Target, cupin from *Streptomyces caatingaensis*: MALRDVAANRRRGGEMQVLLSPKTVGCATGFFGQLTLTPGEFVSEHYHPYSEEYLFVIEGALKVRLNGEQEVELAVGEGIVVPIGVRHRVTHSGSVRARAVFQLAPLAPRPDLGHVDTEPAPRAAEPVPDVGGTR
Starting nanobody, with residues in both chains numbered sequentially: QVQLQESGGGLVQAGGSLRLSCAASGSTSSIQRTGWYRQAPGKLRELVAAIGSDGDTLYADSVKGRFTISRDNAKNTVYLQMNSLKAEDTAVYYCNALVSRRYGFNQYWGQGTQVTVSS

Computed backbone of the complex, before any changes:
Amino acid sequence: MALRDVAANRRRGGEMQVLLSPKTVGCATGFFGQLTLTPGEFVSEHYHPYSEEYLFVIEGALKVRLNGEQEVELAVGEGIVVPIGVRHRVTHSGSVRARAVFQLAPLAPRPDLGHVDTEPAPRAAEPVPDVGGTR
Amino acid sequence: QVQLQESGGGLVQAGGSLRLSCAASGSTSSIQRTGWYRQAPGKLRELVAAIGSDGDTLYADSVKGRFTISRDNAKNTVYLQMNSLKAEDTAVYYCNALVSRRYGFNQYWGQGTQVTVSS
Repeated sequence: MALRDVAANRRRGGEMQVLLSPKTVGCATGFFGQLTLTPGEFVSEHYHPYSEEYLFVIEGALKVRLNGEQEVELAVGEGIVVPIGVRHRVTHSGSVRARAVFQLAPLAPRPDLGHVDTEPAPRAAEPVPDVGGTR
Repeated sequence: QVQLQESGGGLVQAGGSLRLSCAASGSTSSIQRTGWYRQAPGKLRELVAAIGSDGDTLYADSVKGRFTISRDNAKNTVYLQMNSLKAEDTAVYYCNALVSRRYGFNQYWGQGTQVTVSS
């Protein structure tokens, strides 16, 4: 799978492309993709009820606010794990485009159960990404 | 560096109540968040409720209005009051503590306490 073949999801802000998932490649345990943020963009606060999230910066820089309190800045080559049930908000940092890869595992029982918003999503009418799963 | 001990689990009839306790020891002043998770046989572990050091609370949708998380700082103990229990609440309940680090958290888990809700 290539990023150019995957539509971006913008529901919580930024551009999120789920590249590797049960839907795209038939994997069983999680999904993997890329987040793009440009200056002024953010991913609205949410948590994952079932999944850990691994995030690793490949271009530019991001800030991650955890539990509404701790802020961690991540530059190229730095990563973080967001534990199950931890609220997080991702903001662009610096002056150039930021890109990070992410992985979530294990899969939620259904894709629509994988995220719980804790602030209004900027494009709440857009569906959550359909990562697929066992039918 | 942090040790967690759950208690208060047991067998209860549907519609009943239980209160779980999570007593923390060790470096307890460094805990940023304490939470309750549950795992039923053959199911994934899921968040139930959490309370931050600032007192902010978070509840899973499945337990809102029925469960209440609270903290007693003098006892280093976090409580989960579970009311109107249902069969689907049957699980092992685990206490979790998050201690901040530069890049994320150290996580600490208790051994779990069984809650069984009979019909």

Nothing described here was ever produced or assayed: the structures are computed models, and every effect on binding is a prediction.

## Mutant 1: Asp56→His

The starting design was the first current lead. The mutation Asp56→His, in the second CDR loop, is computed to be strongly unfavorable, so Asp56 stayed.

In the lead, the binder's Asp56 formed a salt bridge with the target's Arg87, a pairing of opposite charges. The model of the mutant did not settle on a reliable placement against the target, so the contacts of His56 are unknown. A likely reason for the loss is that histidine cannot supply the negative charge that Arg87 had been paired with.

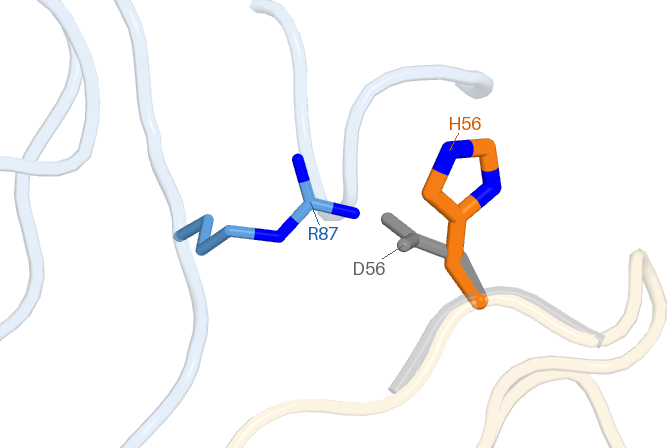
Asp56→His, modelled on the earlier pose, with the old side chain in gray, the new one in orange and the target's Arg87 in blue. Here and below, any dashes link polar atoms that lie close in one sampled model; some don't hold up in repeat predictions, and the text doesn't count them.

## Mutant 2: Leu98→Lys

The mutation Leu98→Lys sits at the start of the third CDR loop. Predicted binding is much weaker, and the lead was unchanged.

Leu98 made only light contact with the target's Asn67, Pro83 and Val86. No dependable pose was found for the lysine version, so what Lys98 would touch cannot be said. Two of those three neighbors are nonpolar, and a long, positively charged side chain is probably a poor substitute for leucine beside them. The size of the predicted loss also suggests that a position with few contacts can still matter.

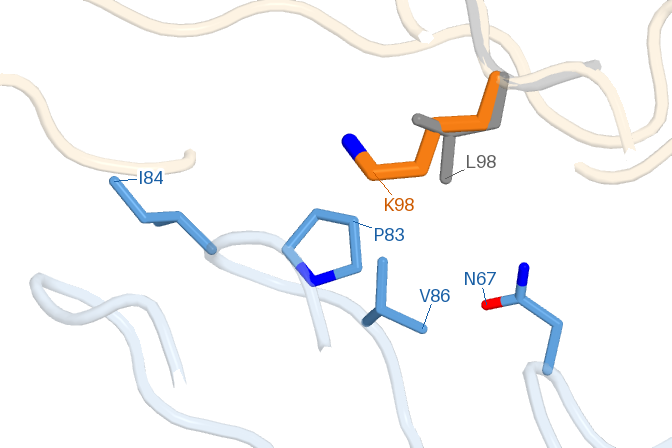
Leu98→Lys, modelled on the earlier pose, near the target's Asn67, Pro83, Ile84 and Val86.

## Mutant 3: Ser53→His and Gly104→Met

This mutant joined Ser53→His in the second CDR loop to Gly104→Met in the third. The pair is predicted to bind far more weakly, and neither mutation was kept.

Ser53 lay at the edge of the interface, lightly touching the target's Glu69. Gly104 was similarly close to Gln70, Ile80 and Val81. With both changed, the binder could no longer be placed with confidence. Each mutation puts a much larger side chain where a small one had sat next to the target, so crowding is a plausible cause. The result does not show which of the two did the harm.

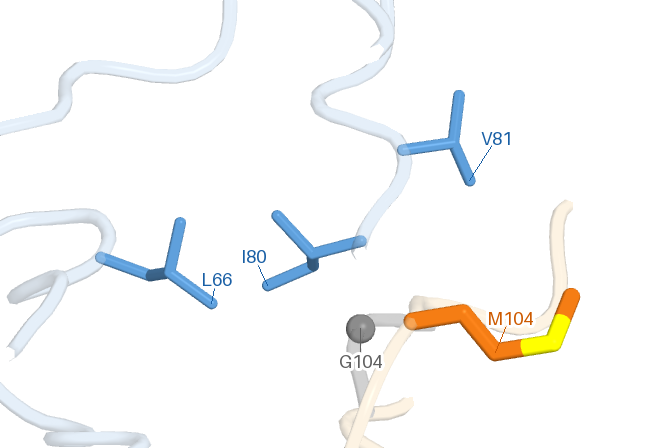
Gly104→Met, near the target's Leu66, Ile80 and Val81.

## Mutant 4: Gln107→His

Gln107→His lies near the end of the third CDR loop. The predicted effect is strongly negative, and glutamine was retained.

Gln107 rested against the target's Pro83. The histidine mutant gave no trustworthy arrangement at the interface, so its contacts cannot be compared directly. Histidine replaces a slender, flexible side chain with a ring, and that change of shape may not suit the surface around Pro83.

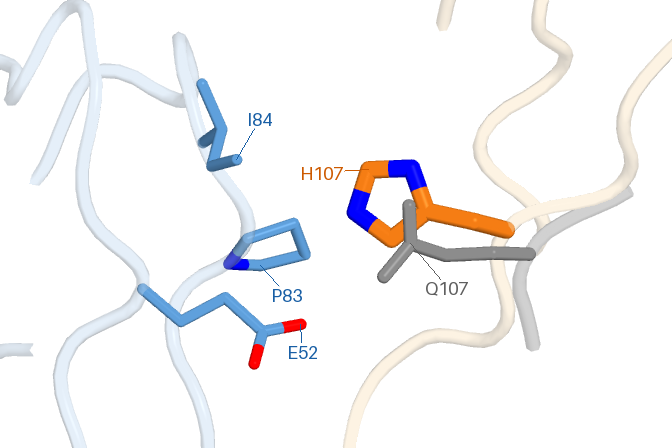
Gln107→His, modelled on the earlier pose, near the target's Glu52, Pro83 and Ile84.

## Mutant 5: Tyr59→Phe

Tyr59→Phe, just after the second CDR loop's main contacts, removes a single hydroxyl group. Predicted affinity is essentially unchanged, and the lead kept its tyrosine.

Tyr59 made only marginal contact with the target's Tyr47, and Phe59 did the same. The hydroxyl had no recorded partner on the target, which fits the flat result.

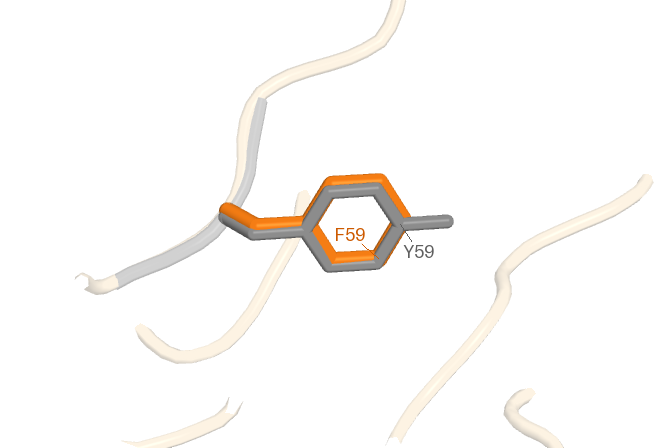
Tyr59→Phe, with no target residue close enough to be drawn.

## Mutant 6: Leu98→Pro and Ser100→Tyr

Two mutations in the third CDR loop were combined here, Leu98→Pro and Ser100→Tyr. Together they are computed to be highly unfavorable, and the lead stood.

Leu98 had its light contacts with the target's Asn67, Pro83 and Val86, while Ser100 came close to Gln70. Neither new side chain can be assigned contacts, because the model lacked a credible pose. Proline is nonpolar, like leucine, but it is smaller and stiffens the backbone; tyrosine is far bulkier than serine. Either change could have disturbed the loop, and the pair cannot be separated.

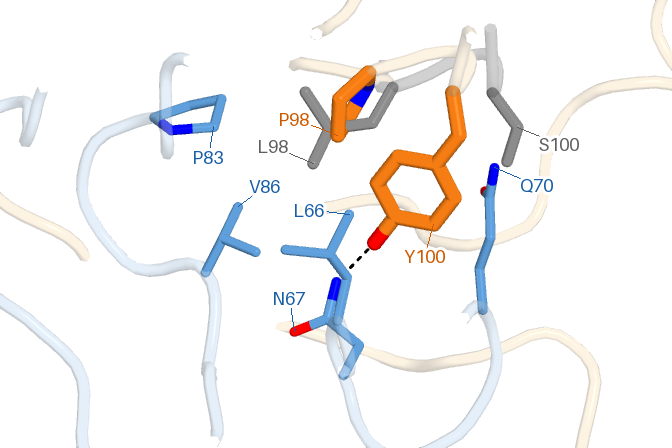
Leu98→Pro and Ser100→Tyr, near the target's Leu66, Asn67, Gln70, Pro83 and Val86.

## Mutant 7: Asp56→Ser and Tyr103→Asp

This mutant combined Asp56→Ser in the second CDR loop with Tyr103→Asp in the third. It is predicted to bind much more weakly, and both original residues remained.

Asp56 held the salt bridge to the target's Arg87. Tyr103 lay against Val72, Leu74 and Glu78, and also hydrogen-bonded to Glu78. The mutant had no reliably modelled interface. Serine has no charge to offer Arg87, and an aspartate at 103 would bring a negative charge towards the negative Glu78. Both changes look unfavorable on charge grounds, though their shares of the loss are unknown.

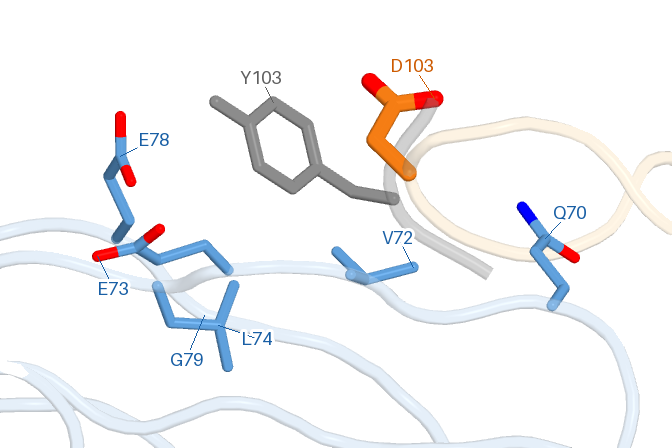
Tyr103→Asp, near the target's Gln70, Val72, Glu73, Leu74, Glu78 and Gly79.

## Mutant 8: Gln32→Thr and Phe105→Tyr

Here Gln32→Thr in the first CDR loop was paired with Phe105→Tyr in the third. Predicted binding is stronger, and the design carrying both mutations became the current lead.

Gln32 had only brushed the target's Leu66, Asn67, Glu69 and Gln70, and Thr32 made no lasting contact. Phe105 had been in contact with Leu66 and Pro83. Tyr105 kept both, reached Val86 as well, and formed a hydrogen bond to Asn67. There were losses elsewhere: the binder's Asp54 no longer lay against Glu69, and the backbone of Arg101 lost its hydrogen bond to Gln70. The additional contacts at 105 may account for the gain, but Gln32→Thr was not tried alone and could have contributed.

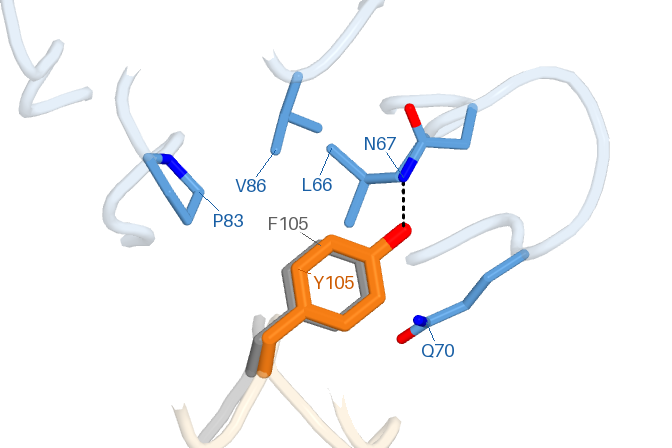
Phe105→Tyr, near the target's Leu66, Asn67, Gln70, Pro83 and Val86.

## Mutant 9: Asp56→Pro and Gln107→Gly

Asp56→Pro and Gln107→Gly were introduced together into the new lead. The predicted effect is negative by a wide margin, so neither was carried forward.

Asp56 was still paired with the target's Arg87, and Gln107 still rested on Pro83. No firm pose emerged for the mutant. Proline removes the charge available to Arg87, while glycine has no side chain with which to cover Pro83. Both losses are plausible causes, and this mutant does not rank them.

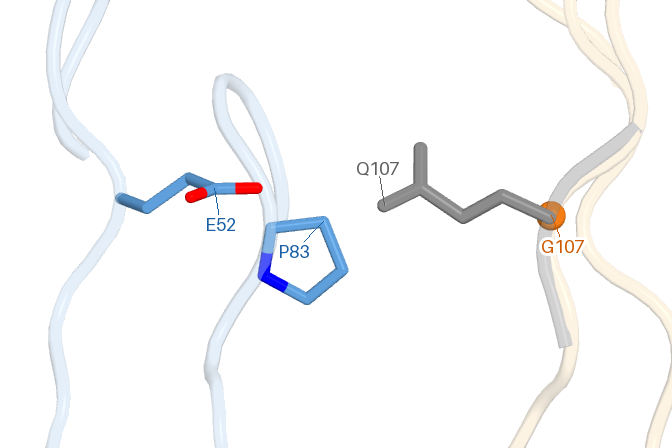
Gln107→Gly, modelled on the earlier pose, near the target's Glu52 and Pro83.

## Mutant 10: Leu98→Asn and Tyr105→Ile

This mutant changed both ends of the same contact region in the third CDR loop, through Leu98→Asn and Tyr105→Ile. Predicted affinity is far lower, and the lead kept Leu98 and Tyr105.

Leu98 was lightly touching the target's Asn67 and Val86. Tyr105 was contacting Leu66, Pro83 and Val86 and hydrogen-bonding to Asn67. With both replaced, the modelled placement was not dependable. Asparagine puts a polar group where leucine had been nonpolar, and isoleucine cannot make the hydrogen bond to Asn67. Which change mattered more is unresolved.

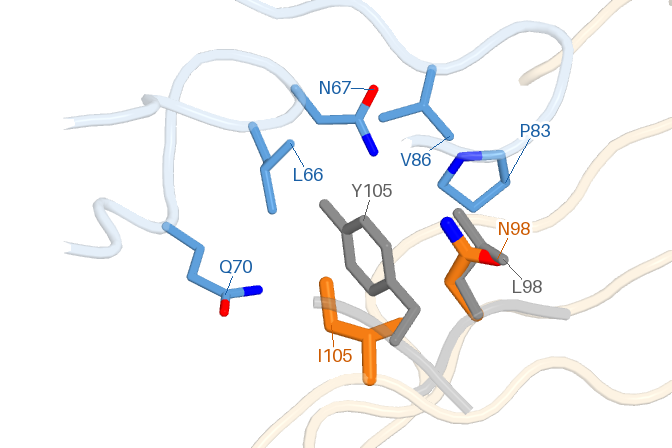
Leu98→Asn and Tyr105→Ile, modelled on the earlier pose, near the target's Leu66, Asn67, Gln70, Pro83 and Val86.

## Mutant 11: Tyr103→Met and Tyr105→Leu

Tyr103→Met and Tyr105→Leu replaced two tyrosines of the third CDR loop at once. The combination is predicted to bind more tightly, and it became the current lead.

Tyr103 had contacted the target's Val72, Leu74 and Glu78, with a hydrogen bond to Glu78. Met103 kept Val72 and Glu78 but lost Leu74 and the hydrogen bond. Leu105 gave up the hydrogen bond to Asn67 yet held on to Leu66, Pro83 and Val86. The backbone of Arg101 regained its hydrogen bond to Gln70. One reading is that flexible, nonpolar side chains suit this largely nonpolar patch well enough to outweigh two lost hydrogen bonds. The mutations were not tested separately, so the credit is shared.

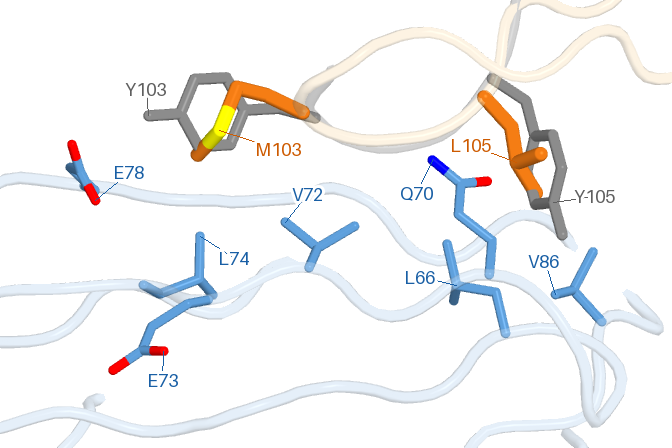
Tyr103→Met and Tyr105→Leu, near the target's Leu66, Gln70, Val72, Glu73, Leu74, Glu78 and Val86.

## Mutant 12: Arg33→Val and Arg101→Glu

The mutations were Arg33→Val in the first CDR loop and Arg101→Glu in the third. They are jointly computed to be very unfavorable, and both arginines stayed.

The side chain of Arg33 hydrogen-bonded to the backbone of the target's Gly85. Arg101 used its own backbone to hydrogen-bond to Gln70. The mutant's position on the target could not be modelled convincingly. Valine has no polar group to replace the Arg33 bond, which may explain part of the loss. Glutamate reverses the charge at 101 but still has a backbone, so its effect is harder to judge.

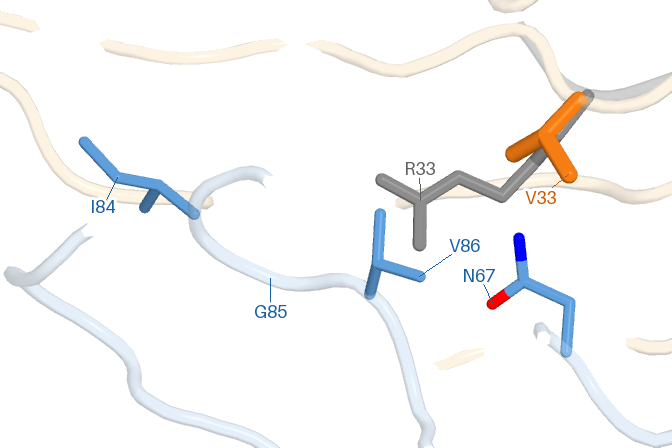
Arg33→Val, modelled on the earlier pose, near the target's Asn67, Ile84, Gly85 and Val86.

## Mutant 13: Leu58→Pro

Leu58→Pro was a single mutation at the end of the second CDR loop. Predicted binding is much weaker, and the leucine was kept.

Leu58 had lain against the target's Tyr47, whereas Pro58 made no lasting contact. The disturbance spread: the binder's Glu46 lost its hydrogen bond to Tyr50, and Leu47 came away from Tyr47 and Gly85. In partial exchange, Ser53 and the backbone of Asp54 gained hydrogen bonds to Glu69, and Asp54 also moved against that residue. These did not make up the difference in the prediction. Proline's rigidity may have shifted the neighboring strand.

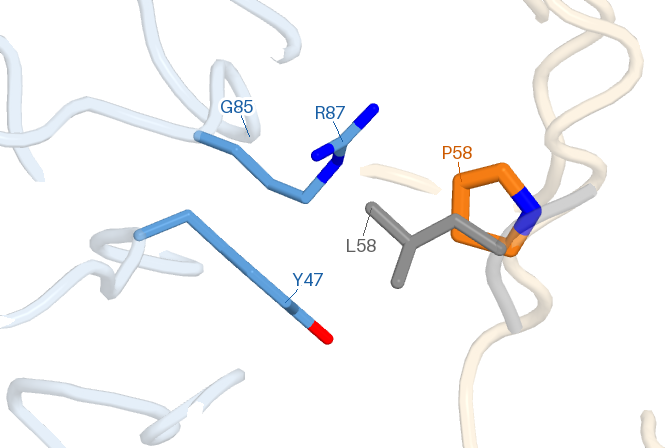
Leu58→Pro, near the target's Tyr47, Gly85 and Arg87.

## Mutant 14: Asn106→Asp

Asn106→Asp, in the third CDR loop, exchanges a neutral side chain for a negatively charged one of nearly the same size. It is predicted to bind more tightly, and it became the current lead.

Neither Asn106 nor Asp106 made a lasting contact with the target. The contacts therefore do not explain the improvement. An indirect effect on the loop is possible, but nothing here demonstrates one.

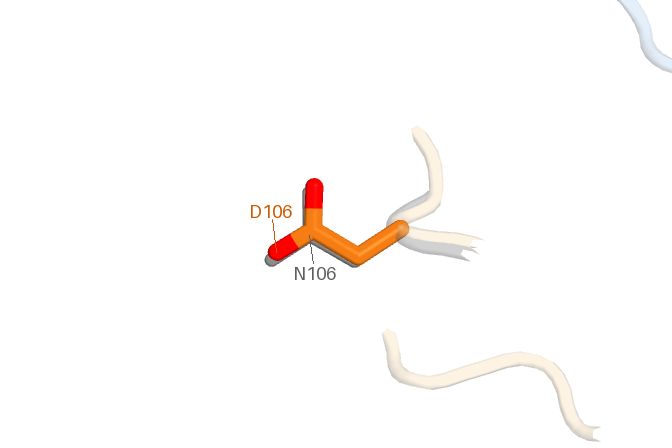
Asn106→Asp, with no target residue close enough to be drawn.

## Mutant 15: Tyr59→Met

Tyr59→Met replaced an aromatic ring with a flexible, nonpolar chain. The mutation is computed to be neutral, and Tyr59 remained in the lead.

Both side chains only grazed the target's Tyr47. As with phenylalanine at this position, so slight a contact probably leaves little to gain or lose.

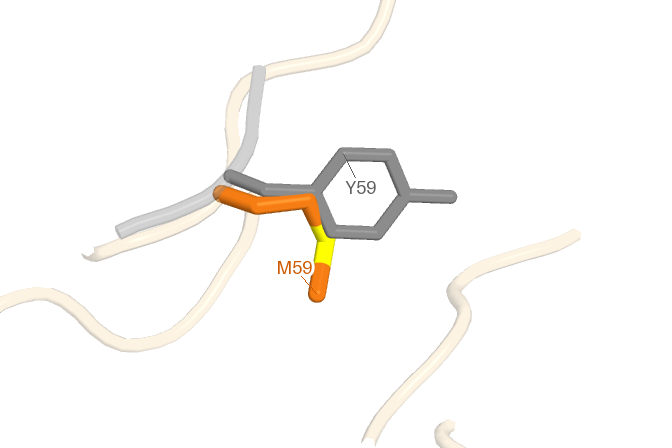
Tyr59→Met, with no target residue close enough to be drawn.

## The best design

The best design was the lead established by Asn106→Asp. It differs from the start by Gln32→Thr, Tyr103→Met, Phe105→Leu and Asn106→Asp, and its predicted binding is far stronger than that of the starting nanobody.

Final sequence: QVQLQESGGGLVQAGGSLRLSCAASGSTSSITRTGWYRQAPGKLRELVAAIGSDGDTLYADSVKGRFTISRDNAKNTVYLQMNSLKAEDTAVYYCNALVSRRMGLDQYWGQGTQVTVSS

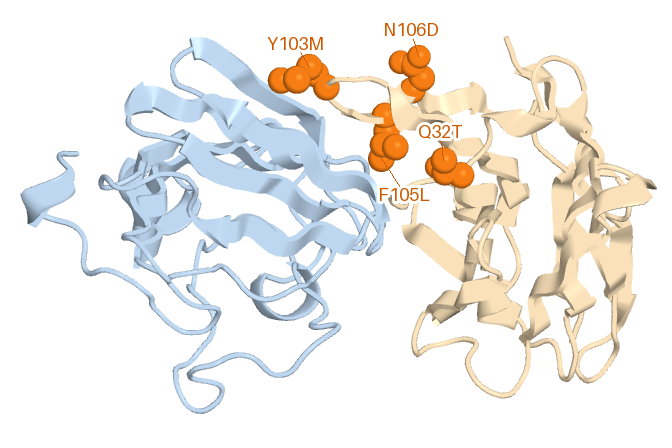
The whole final complex, with the target in pale blue, the binder in pale orange and the side chains that differ from the start as orange spheres.

## What this target wants from a binder

The predictions favor a negative charge facing the target's Arg87. Asp56 supplies it, and histidine, serine and proline there all accompanied large predicted losses, although only histidine was tested alone.

They also favor nonpolar side chains in the third CDR loop. Position 105 should cover Leu66, Pro83 and Val86; leucine appears in the best design, and tyrosine also appeared in an improved one. At 103, methionine against Val72 and Glu78 was part of a favorable pair, while aspartate was part of a very unfavorable one. Leu98 is best left alone, since lysine, proline and asparagine all coincided with heavy losses, the last two alongside other mutations. Gln107, against Pro83, also looks worth keeping.

Around the target's Tyr47, Tyr50 and Gly85, the framework contacts of Glu46 and Leu47 seem to depend on an undisturbed Leu58, so proline should be avoided there. Arg33, which bonds to the backbone of Gly85, is a sensible residue to preserve, though its replacement was tested only together with a change at 101.

Position 59 tolerated both replacements without benefit. Aspartate at 106 is favored for reasons the contacts do not reveal, a reminder that not every useful position touches the target.